# Antibody mutations at a loop surface of serine O-acetyltransferase

A lone phenylalanine stands among the acidic, polar and aliphatic residues of a loop surface on serine O-acetyltransferase from Alphaproteobacteria. This enzyme was the target of an antibody Fv. All structures and binding effects described here were computed, and none was measured.

Target sequence: MQTLVRLQNVAHKLERNKITKLGARVIELIIRLVYGCYLPAGAKIDPTVHFHHNGLAVVVNKLSVIGPNCQIGPQVVLGGRSPIVGAPKLEADVVIHSGAKLIGPITLAQGCIVGANAVVISDVPAFSTAVGVPAKIIQKLT

Starting Fv: VH: QVQLQQSGGGSVKPGGSLKLSCSASGFDIEDFYISWVRQTPEKRLEWVASMLSEYSERYPDTVKGRFTISRDTVKNIVYLQMSSLRSEDTAMYYCVRIVDGLLYWGQGTTVTVSS VL: DVLLTQTPLSLPVSLGEQASISCRSSQSLLSKYGYVVFEWYLQKPGQSPKLLIYKVTNRASGVPDRFSGSGSGTDFTLKISRVEAEDLGIYYCFQIYLTKETFGGGTKLEIK

The predicted pose of the binder on its target:
Amino acid sequence: MQTLVRLQNVAHKLERNKITKLGARVIELIIRLVYGCYLPAGAKIDPTVHFHHNGLAVVVNKLSVIGPNCQIGPQVVLGGRSPIVGAPKLEADVVIHSGAKLIGPITLAQGCIVGANAVVISDVPAFSTAVGVPAKIIQKLT
Amino acid sequence: QVQLQQSGGGSVKPGGSLKLSCSASGFDIEDFYISWVRQTPEKRLEWVASMLSEYSERYPDTVKGRFTISRDTVKNIVYLQMSSLRSEDTAMYYCVRIVDGLLYWGQGTTVTVSS
Amino acid sequence: DVLLTQTPLSLPVSLGEQASISCRSSQSLLSKYGYVVFEWYLQKPGQSPKLLIYKVTNRASGVPDRFSGSGSGTDFTLKISRVEAEDLGIYYCFQIYLTKETFGGGTKLEIK
């Protein structure tokens, strides 16, 4: 388990109790200052997730869900889309390349890939690749 | 047009090694999930390797530690390095492109492991 | 890990008869982490497997409407309403769960 993910998971557990919630705020500050990223206690991040380059410049919305074995590049944003409530949900084995922006209550299905610097505002099907701004699914060539 | 052209098969004695190649055309291999699936003489289909991205590889326990998937994105080739081969590894080996959960198969290459 | 058990292993039929092939999963394929990847493939002699049905029920492009897929959870069925000579070969069910790929054992469809 990556140390950054362990810290965030501890904060996630502490968030559930009003007394321990202050501990979650302290851990969030440590993550921000030591790693240079924003991983709030509210986000659900599987212990097997890997943040490349220790999450440098990654920003995650508190409503985000990151499933097992996901790979997150630096400068990735998992953001909301005001006024719509919700944030991205990444299922298993999703790869998000450096600089990608995932915006809104979208679902990235298992095994999908998001290209570097892509801006994803719609769901991505399983084992599909999304690239560009706004992101498009690479056309099936059959 | 999209094609997966395979090569590198042949006969080898138990304990030997082979490296299979899968040359892709009409798409970039770095954009797609690629796997290797083998078909035994008994006509069973078995997954043996997959590559999620340049960051990770997946294997079933039956071949873990003996088989290695790799790729060369400049040449657009996916490889399967097979080591410590056993008679039960005798099969037709397919490289497979996965798109939206759907399998697109190469033509297959035969590997025979016998004394 | 998911195990797919196909029955029957051999299915002799007369042309024009209905054929039915079962695939049973060792655990529910209702997604815990994503949507269902469950498919049927046909392999004719000397060829690579070809897609027939995807997402349990959807026919692939060019697949005749005499083919239908059904099922949920652990039990899946492929039906051929009127078998034609071109339908002969080996049928496989297939799934992906947490990026692990699993095939059924195969069903050989052959003429009596």

Residues are numbered sequentially along each chain. The starting Fv, initially the best design so far, had no reliably modelled position on the target, so its contacts could not be assigned.

## Trial 1

The heavy chain received leucine in place of Gly26 in CDR-H1 and phenylalanine in place of Leu52 in CDR-H2. In essence, the pair reduced predicted binding. The added hydrophobic bulk left the placement of the Fv uncertain.

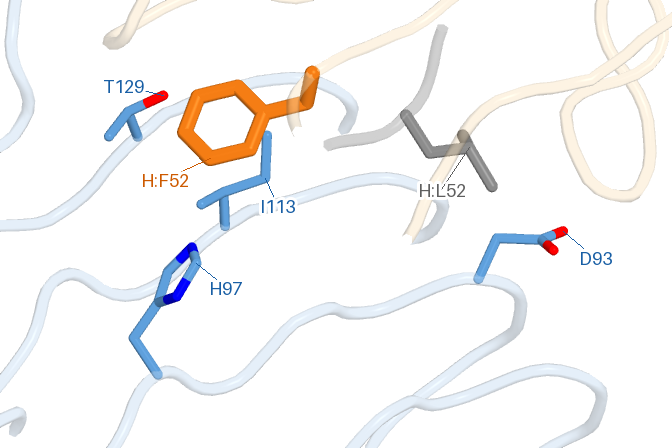
Heavy-chain phenylalanine in place of Leu52, with target Asp93, His97, Ile113 and Thr129 (in close-ups, old side chain gray, new orange, target residues blue). Dashes in these pictures mark polar contacts in a single prediction; a bond that most other predictions lack is treated as absent in the text.

## Trial 2

Two charges were introduced: aspartate in place of heavy-chain Leu52 and arginine in place of light-chain Gly34 in CDR-L1. In the model, this variant looked like a worse binder than the starting design. No dependable contacts emerged to explain why.

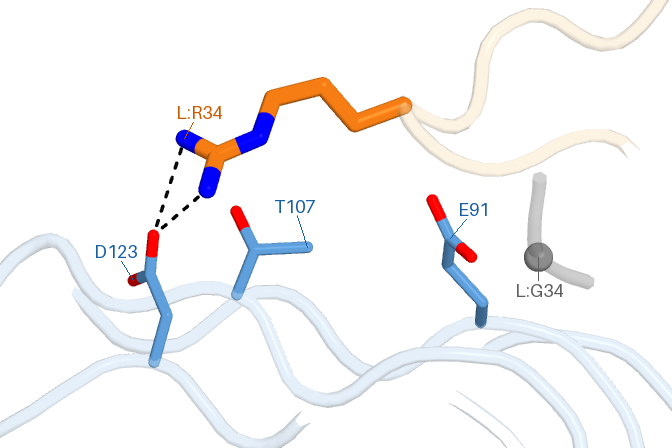
Light-chain arginine in place of Gly34, with target Glu91, Thr107 and Asp123, the old binder superposed on the new pose.

## Trial 3

CDR-H2 took serine in place of heavy-chain Tyr55 and methionine in place of Arg58, while CDR-L3 took glutamine in place of light-chain Tyr97. The mutations compromised predicted affinity. Two aromatic rings and a positive charge were gone, but the docking was too uncertain to show which loss mattered.

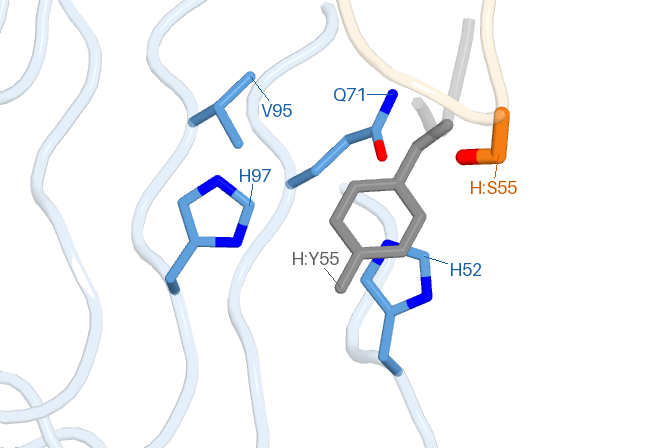
Heavy-chain serine in place of Tyr55, with target His52, Gln71, Val95 and His97.

## Trial 4

This trial combined leucine in place of heavy-chain Tyr33, valine in place of heavy-chain Gly101 and valine in place of light-chain Thr99. The interface was predicted to bind worse. Three new aliphatic side chains produced no defined binding mode.

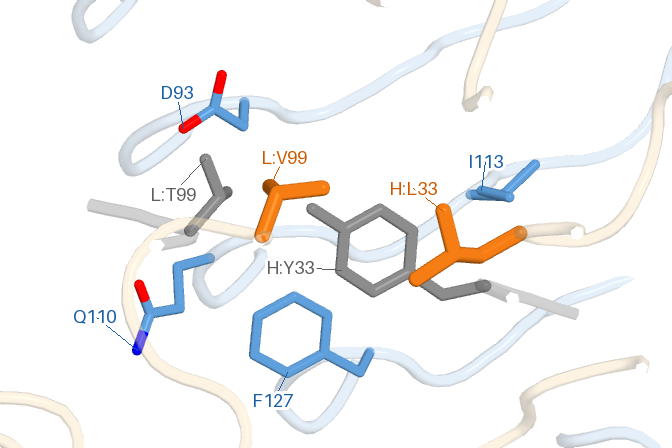
Valine in place of light-chain Thr99 and leucine in place of heavy-chain Tyr33, with target Asp93, Gln110, Ile113 and Phe127.

## Trial 5

Tryptophan was put in place of heavy-chain Arg97, at the base of CDR-H3, and glutamine in place of light-chain Val37. The net effect was to reduce computed binding. The orientation of the Fv remained unresolved, as did the cause.

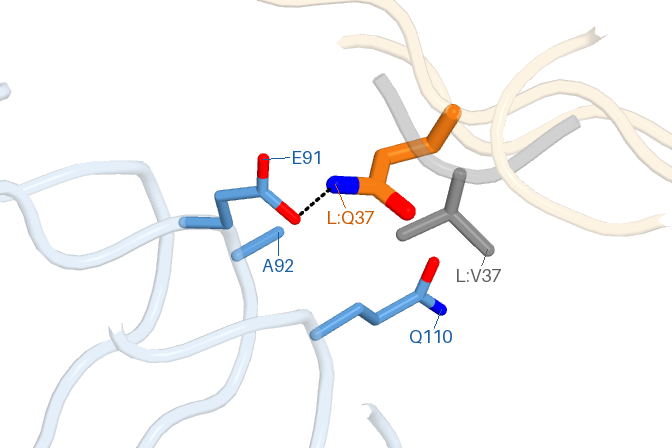
Light-chain glutamine in place of Val37, with target Glu91, Ala92 and Gln110, the old binder superposed on the new pose.

## Trial 6

Each CDR3 gained a hydroxyl, with serine in place of heavy-chain Val99 and threonine in place of light-chain Ile96. The variant appeared a poorer binder than the starting design in the prediction. Neither polar group had an identifiable partner.

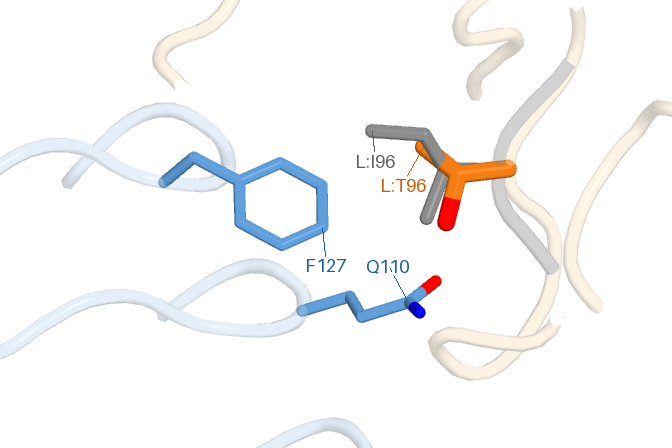
Light-chain threonine in place of Ile96, with target Gln110 and Phe127.

## Trial 7

Glutamate was introduced in place of heavy-chain Ile98, and phenylalanine in place of light-chain Tyr97. These mutations lowered expected affinity. The model again offered no trustworthy interface to interpret.

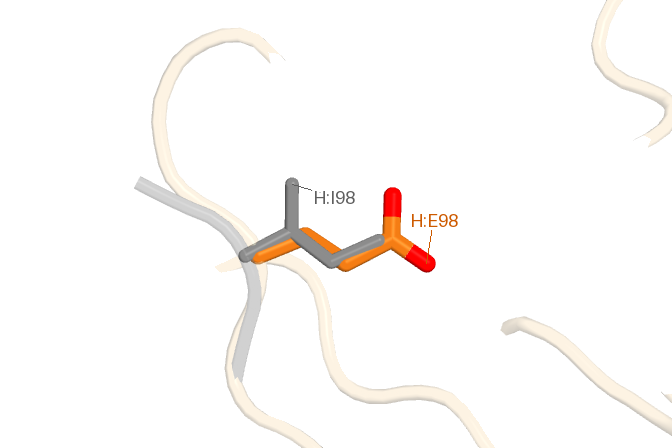
Heavy-chain glutamate in place of Ile98, the old binder superposed on the new pose, with no target residue near enough to draw.

## Trial 8

Both CDR1 loops received leucine, in place of heavy-chain Asp31 and light-chain Tyr33. The resulting interface was predicted to bind better, and both mutations were carried forward.

The Fv now adopted a defined position. Heavy-chain Leu31 packed against target Thr129 and formed a backbone hydrogen bond with it, while light-chain Leu33 lay against target Glu91. Removing a carboxylate beside a largely uncharged patch may have helped, although the two mutations were not separated.

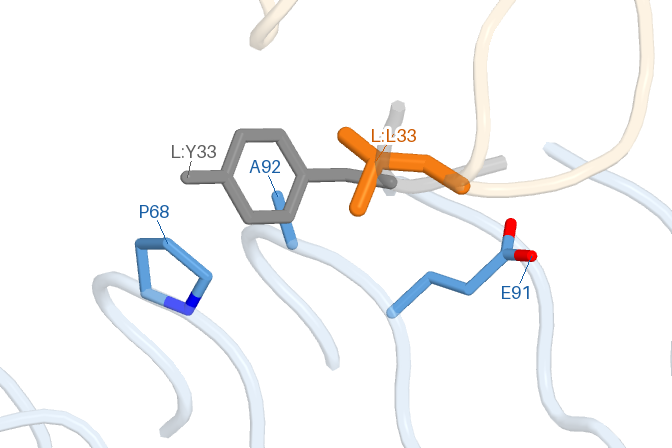
Light-chain leucine in place of Tyr33, with target Pro68, Glu91 and Ala92.

## Trial 9

The heavy chain took asparagine in place of Tyr55, valine in place of Ile98 and alanine in place of Gly101. Tyr55 had rested on target His52, Ile98 had packed against target Phe127, and Gly101 had grazed target Ala126 and Phe127. Together the mutations reduced predicted binding relative to the trial 8 design.

The defined docking was lost. Shrinking two packing side chains was a plausible cause, though alanine could also have restricted CDR-H3.

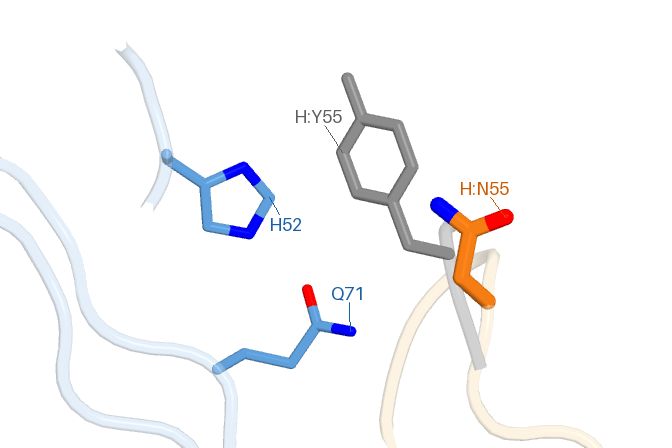
Heavy-chain asparagine in place of Tyr55, with target His52 and Gln71.

## Trial 10

The light chain received isoleucine in place of Tyr35, which had covered target Ala109, Pro125 and Ala126, and methionine in place of Leu98, which had made a backbone hydrogen bond with target Gln110. The modelled variant looked like a far better binder than the best design so far, and replaced it.

Light-chain Met98 packed against target Pro68 and Ala92, whereas Ile35 held no persistent contact. Light-chain Val36 reached target Ala126, and heavy-chain Ser53 and Tyr55 met target Gln71 and His50, respectively. Flexible methionine may have suited the small nonpolar side chains, or removing the tyrosine ring may have let the Fv reseat.

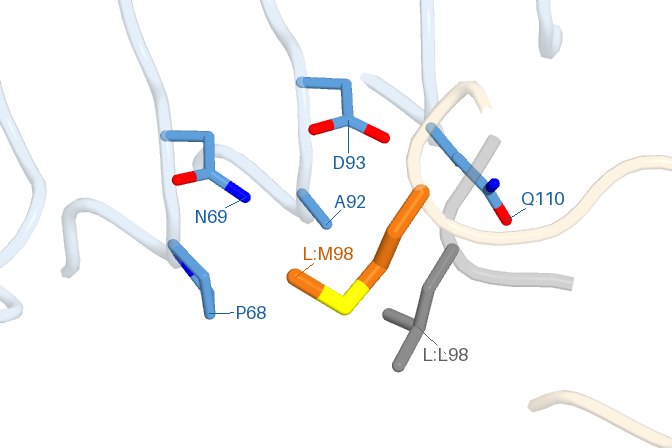
Light-chain methionine in place of Leu98, with target Pro68, Asn69, Ala92, Asp93 and Gln110.

## Trial 11

Asparagine was put in place of heavy-chain Val99, which had brushed target Phe127, and tyrosine in place of light-chain Val37, which had packed against the same ring. The pair severely compromised predicted affinity.

Heavy-chain Asn99 still only brushed the ring, while light-chain Tyr37 lay against target Gln110 and Ala126 instead. The light chain gained hydrogen bonds to target Glu91 and Gln110, but heavy-chain Glu30 and Ser53 lost theirs to target His97 and Gln71. The bulky tyrosine may have shifted the Fv from its seat.

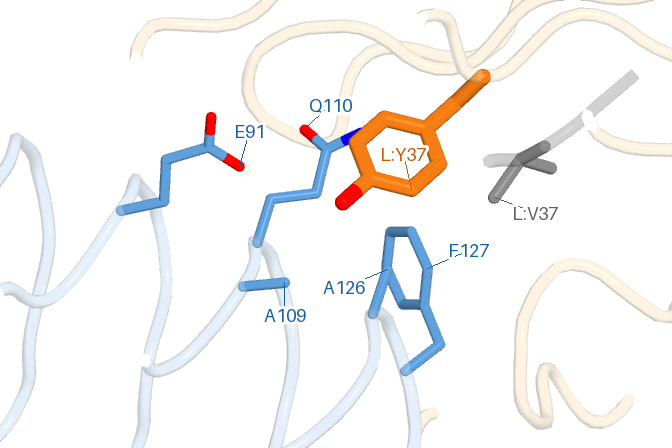
Light-chain tyrosine in place of Val37, with target Glu91, Ala109, Gln110, Ala126 and Phe127.

## Trial 12

Asparagine was placed at two heavy-chain positions, in place of Ser56 and Val99, with leucine in place of light-chain Thr99. Ser56 had grazed target Asn69 and Gln71, and Val99 target Phe127. Thr99 had packed against target Asp93 and made a backbone hydrogen bond with it. This interface was computed to bind better than that of trial 10, and all three mutations were retained.

Heavy-chain Asn56 hydrogen-bonded to target Asp93 and the backbone of target Asn69, and heavy-chain Asn99 to the backbone of target Ile138. Light-chain Leu99 spanned target Asp93 and Phe127. Heavy-chain Leu52 gained packing against target Gly111 and Ile113, although the Glu30 and Ser53 hydrogen bonds were again lost. The amides probably suited exposed loop backbone. Since Asn99 also featured in trial 11, any benefit from it seemed to depend on its surroundings.

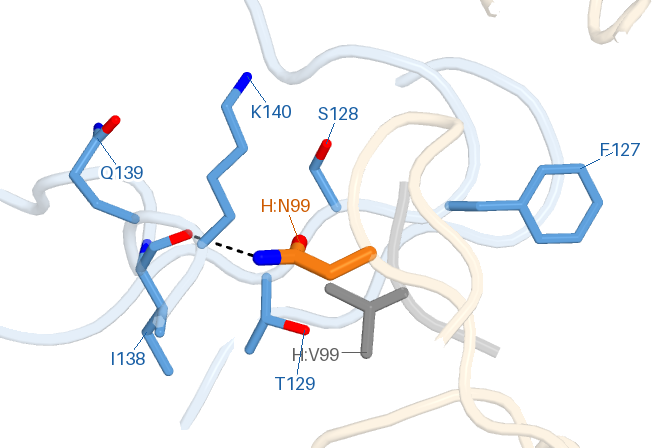
Heavy-chain asparagine in place of Val99, with target Phe127, Ser128, Thr129, Ile138, Gln139 and Lys140.

## Trial 13

The heavy chain took aspartate in place of Leu31, which had packed and hydrogen-bonded at target Thr129, and asparagine in place of Glu54, which had no lasting contact. The effect was a large fall in predicted binding.

Heavy-chain Asp31 kept the backbone hydrogen bond but packed against target Ile138, and Asn54 remained unengaged. Light-chain Lys32 came near the like-charged target Lys89. That repulsion and a carboxylate beside isoleucine may both have been costly. With trial 8, this suggested a preference for leucine at position 31, although neither trial isolated it.

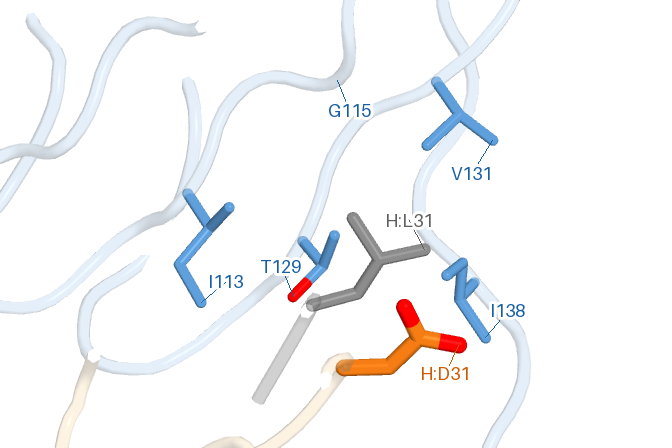
Heavy-chain aspartate in place of Leu31, with target Ile113, Gly115, Thr129, Val131 and Ile138.

## Trial 14

Leucine was introduced in place of heavy-chain Phe32 and light-chain Ile96, which had packed against target Ile138 and Phe127, respectively. Aspartate went in place of heavy-chain Asn99, which had bonded to the Ile138 backbone. The variant was predicted to be a weaker binder than the best design so far.

Heavy-chain Leu32 only skimmed target Ile113, and Asp99 lost the hydrogen bond, possibly because a carboxylate cannot donate one. Light-chain Leu96 stayed on target Phe127, but light-chain Leu99 left it. New packing by heavy-chain Phe27 and Tyr104 apparently did not compensate.

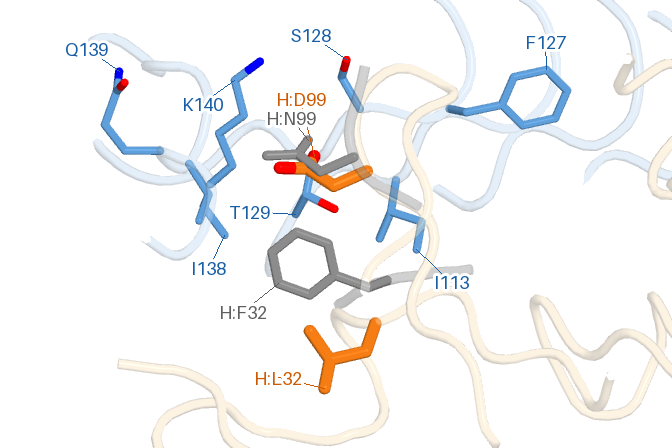
Heavy-chain aspartate in place of Asn99 and leucine in place of Phe32, with target Ile113, Phe127, Ser128, Thr129, Ile138, Gln139 and Lys140.

## The final design and the target's preferences

The trial 12 design was the best overall, with a confidently modelled interface and far better predicted binding than the start. It carried heavy-chain Leu31, Asn56 and Asn99 and light-chain Leu33, Ile35, Met98 and Leu99.

Final Fv: VH: QVQLQQSGGGSVKPGGSLKLSCSASGFDIELFYISWVRQTPEKRLEWVASMLSEYNERYPDTVKGRFTISRDTVKNIVYLQMSSLRSEDTAMYYCVRINDGLLYWGQGTTVTVSS VL: DVLLTQTPLSLPVSLGEQASISCRSSQSLLSKLGIVVFEWYLQKPGQSPKLLIYKVTNRASGVPDRFSGSGSGTDFTLKISRVEAEDLGIYYCFQIYMLKETFGGGTKLEIK

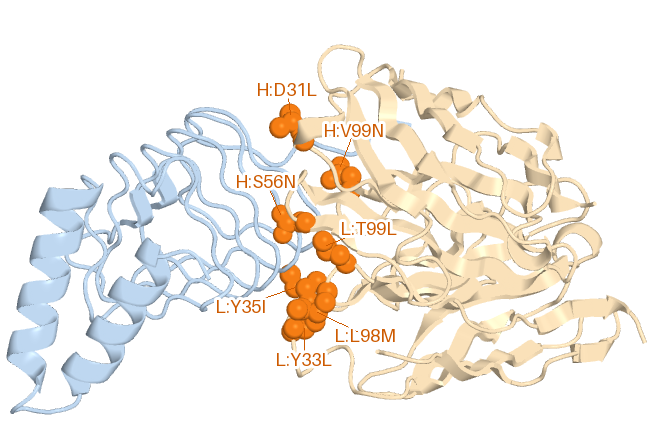
The final complex, with the target pale blue, the binder pale orange and side chains differing from the start as orange spheres.

The predictions favored enclosing target Phe127 with heavy-chain Tyr33 and the aliphatic light-chain Val37, Ile96 and Leu99. Further nonpolar packing came from heavy-chain Leu31 on target Thr129, Phe32 on target Ile138 and Leu52 on target Val95 and Ile113. Heavy-chain Tyr55 lay on target His52, and light-chain Met98 on target Ala92.

Polar target groups were met by complementary partners. Target Asp93 took a hydrogen bond from heavy-chain Asn56 and a salt bridge from Arg58. Heavy-chain Asn99 bonded to the target Ile138 backbone, heavy-chain Asp100 to target Ser128 and the Phe127 backbone, and light-chain Tyr54 to target Lys140.

The predictions disfavored variants with aspartate at heavy-chain 31 or 99, smaller side chains at heavy-chain 32 or 55, or tyrosine at light-chain 37. Each of these preferences was inferred from mutations made in combination.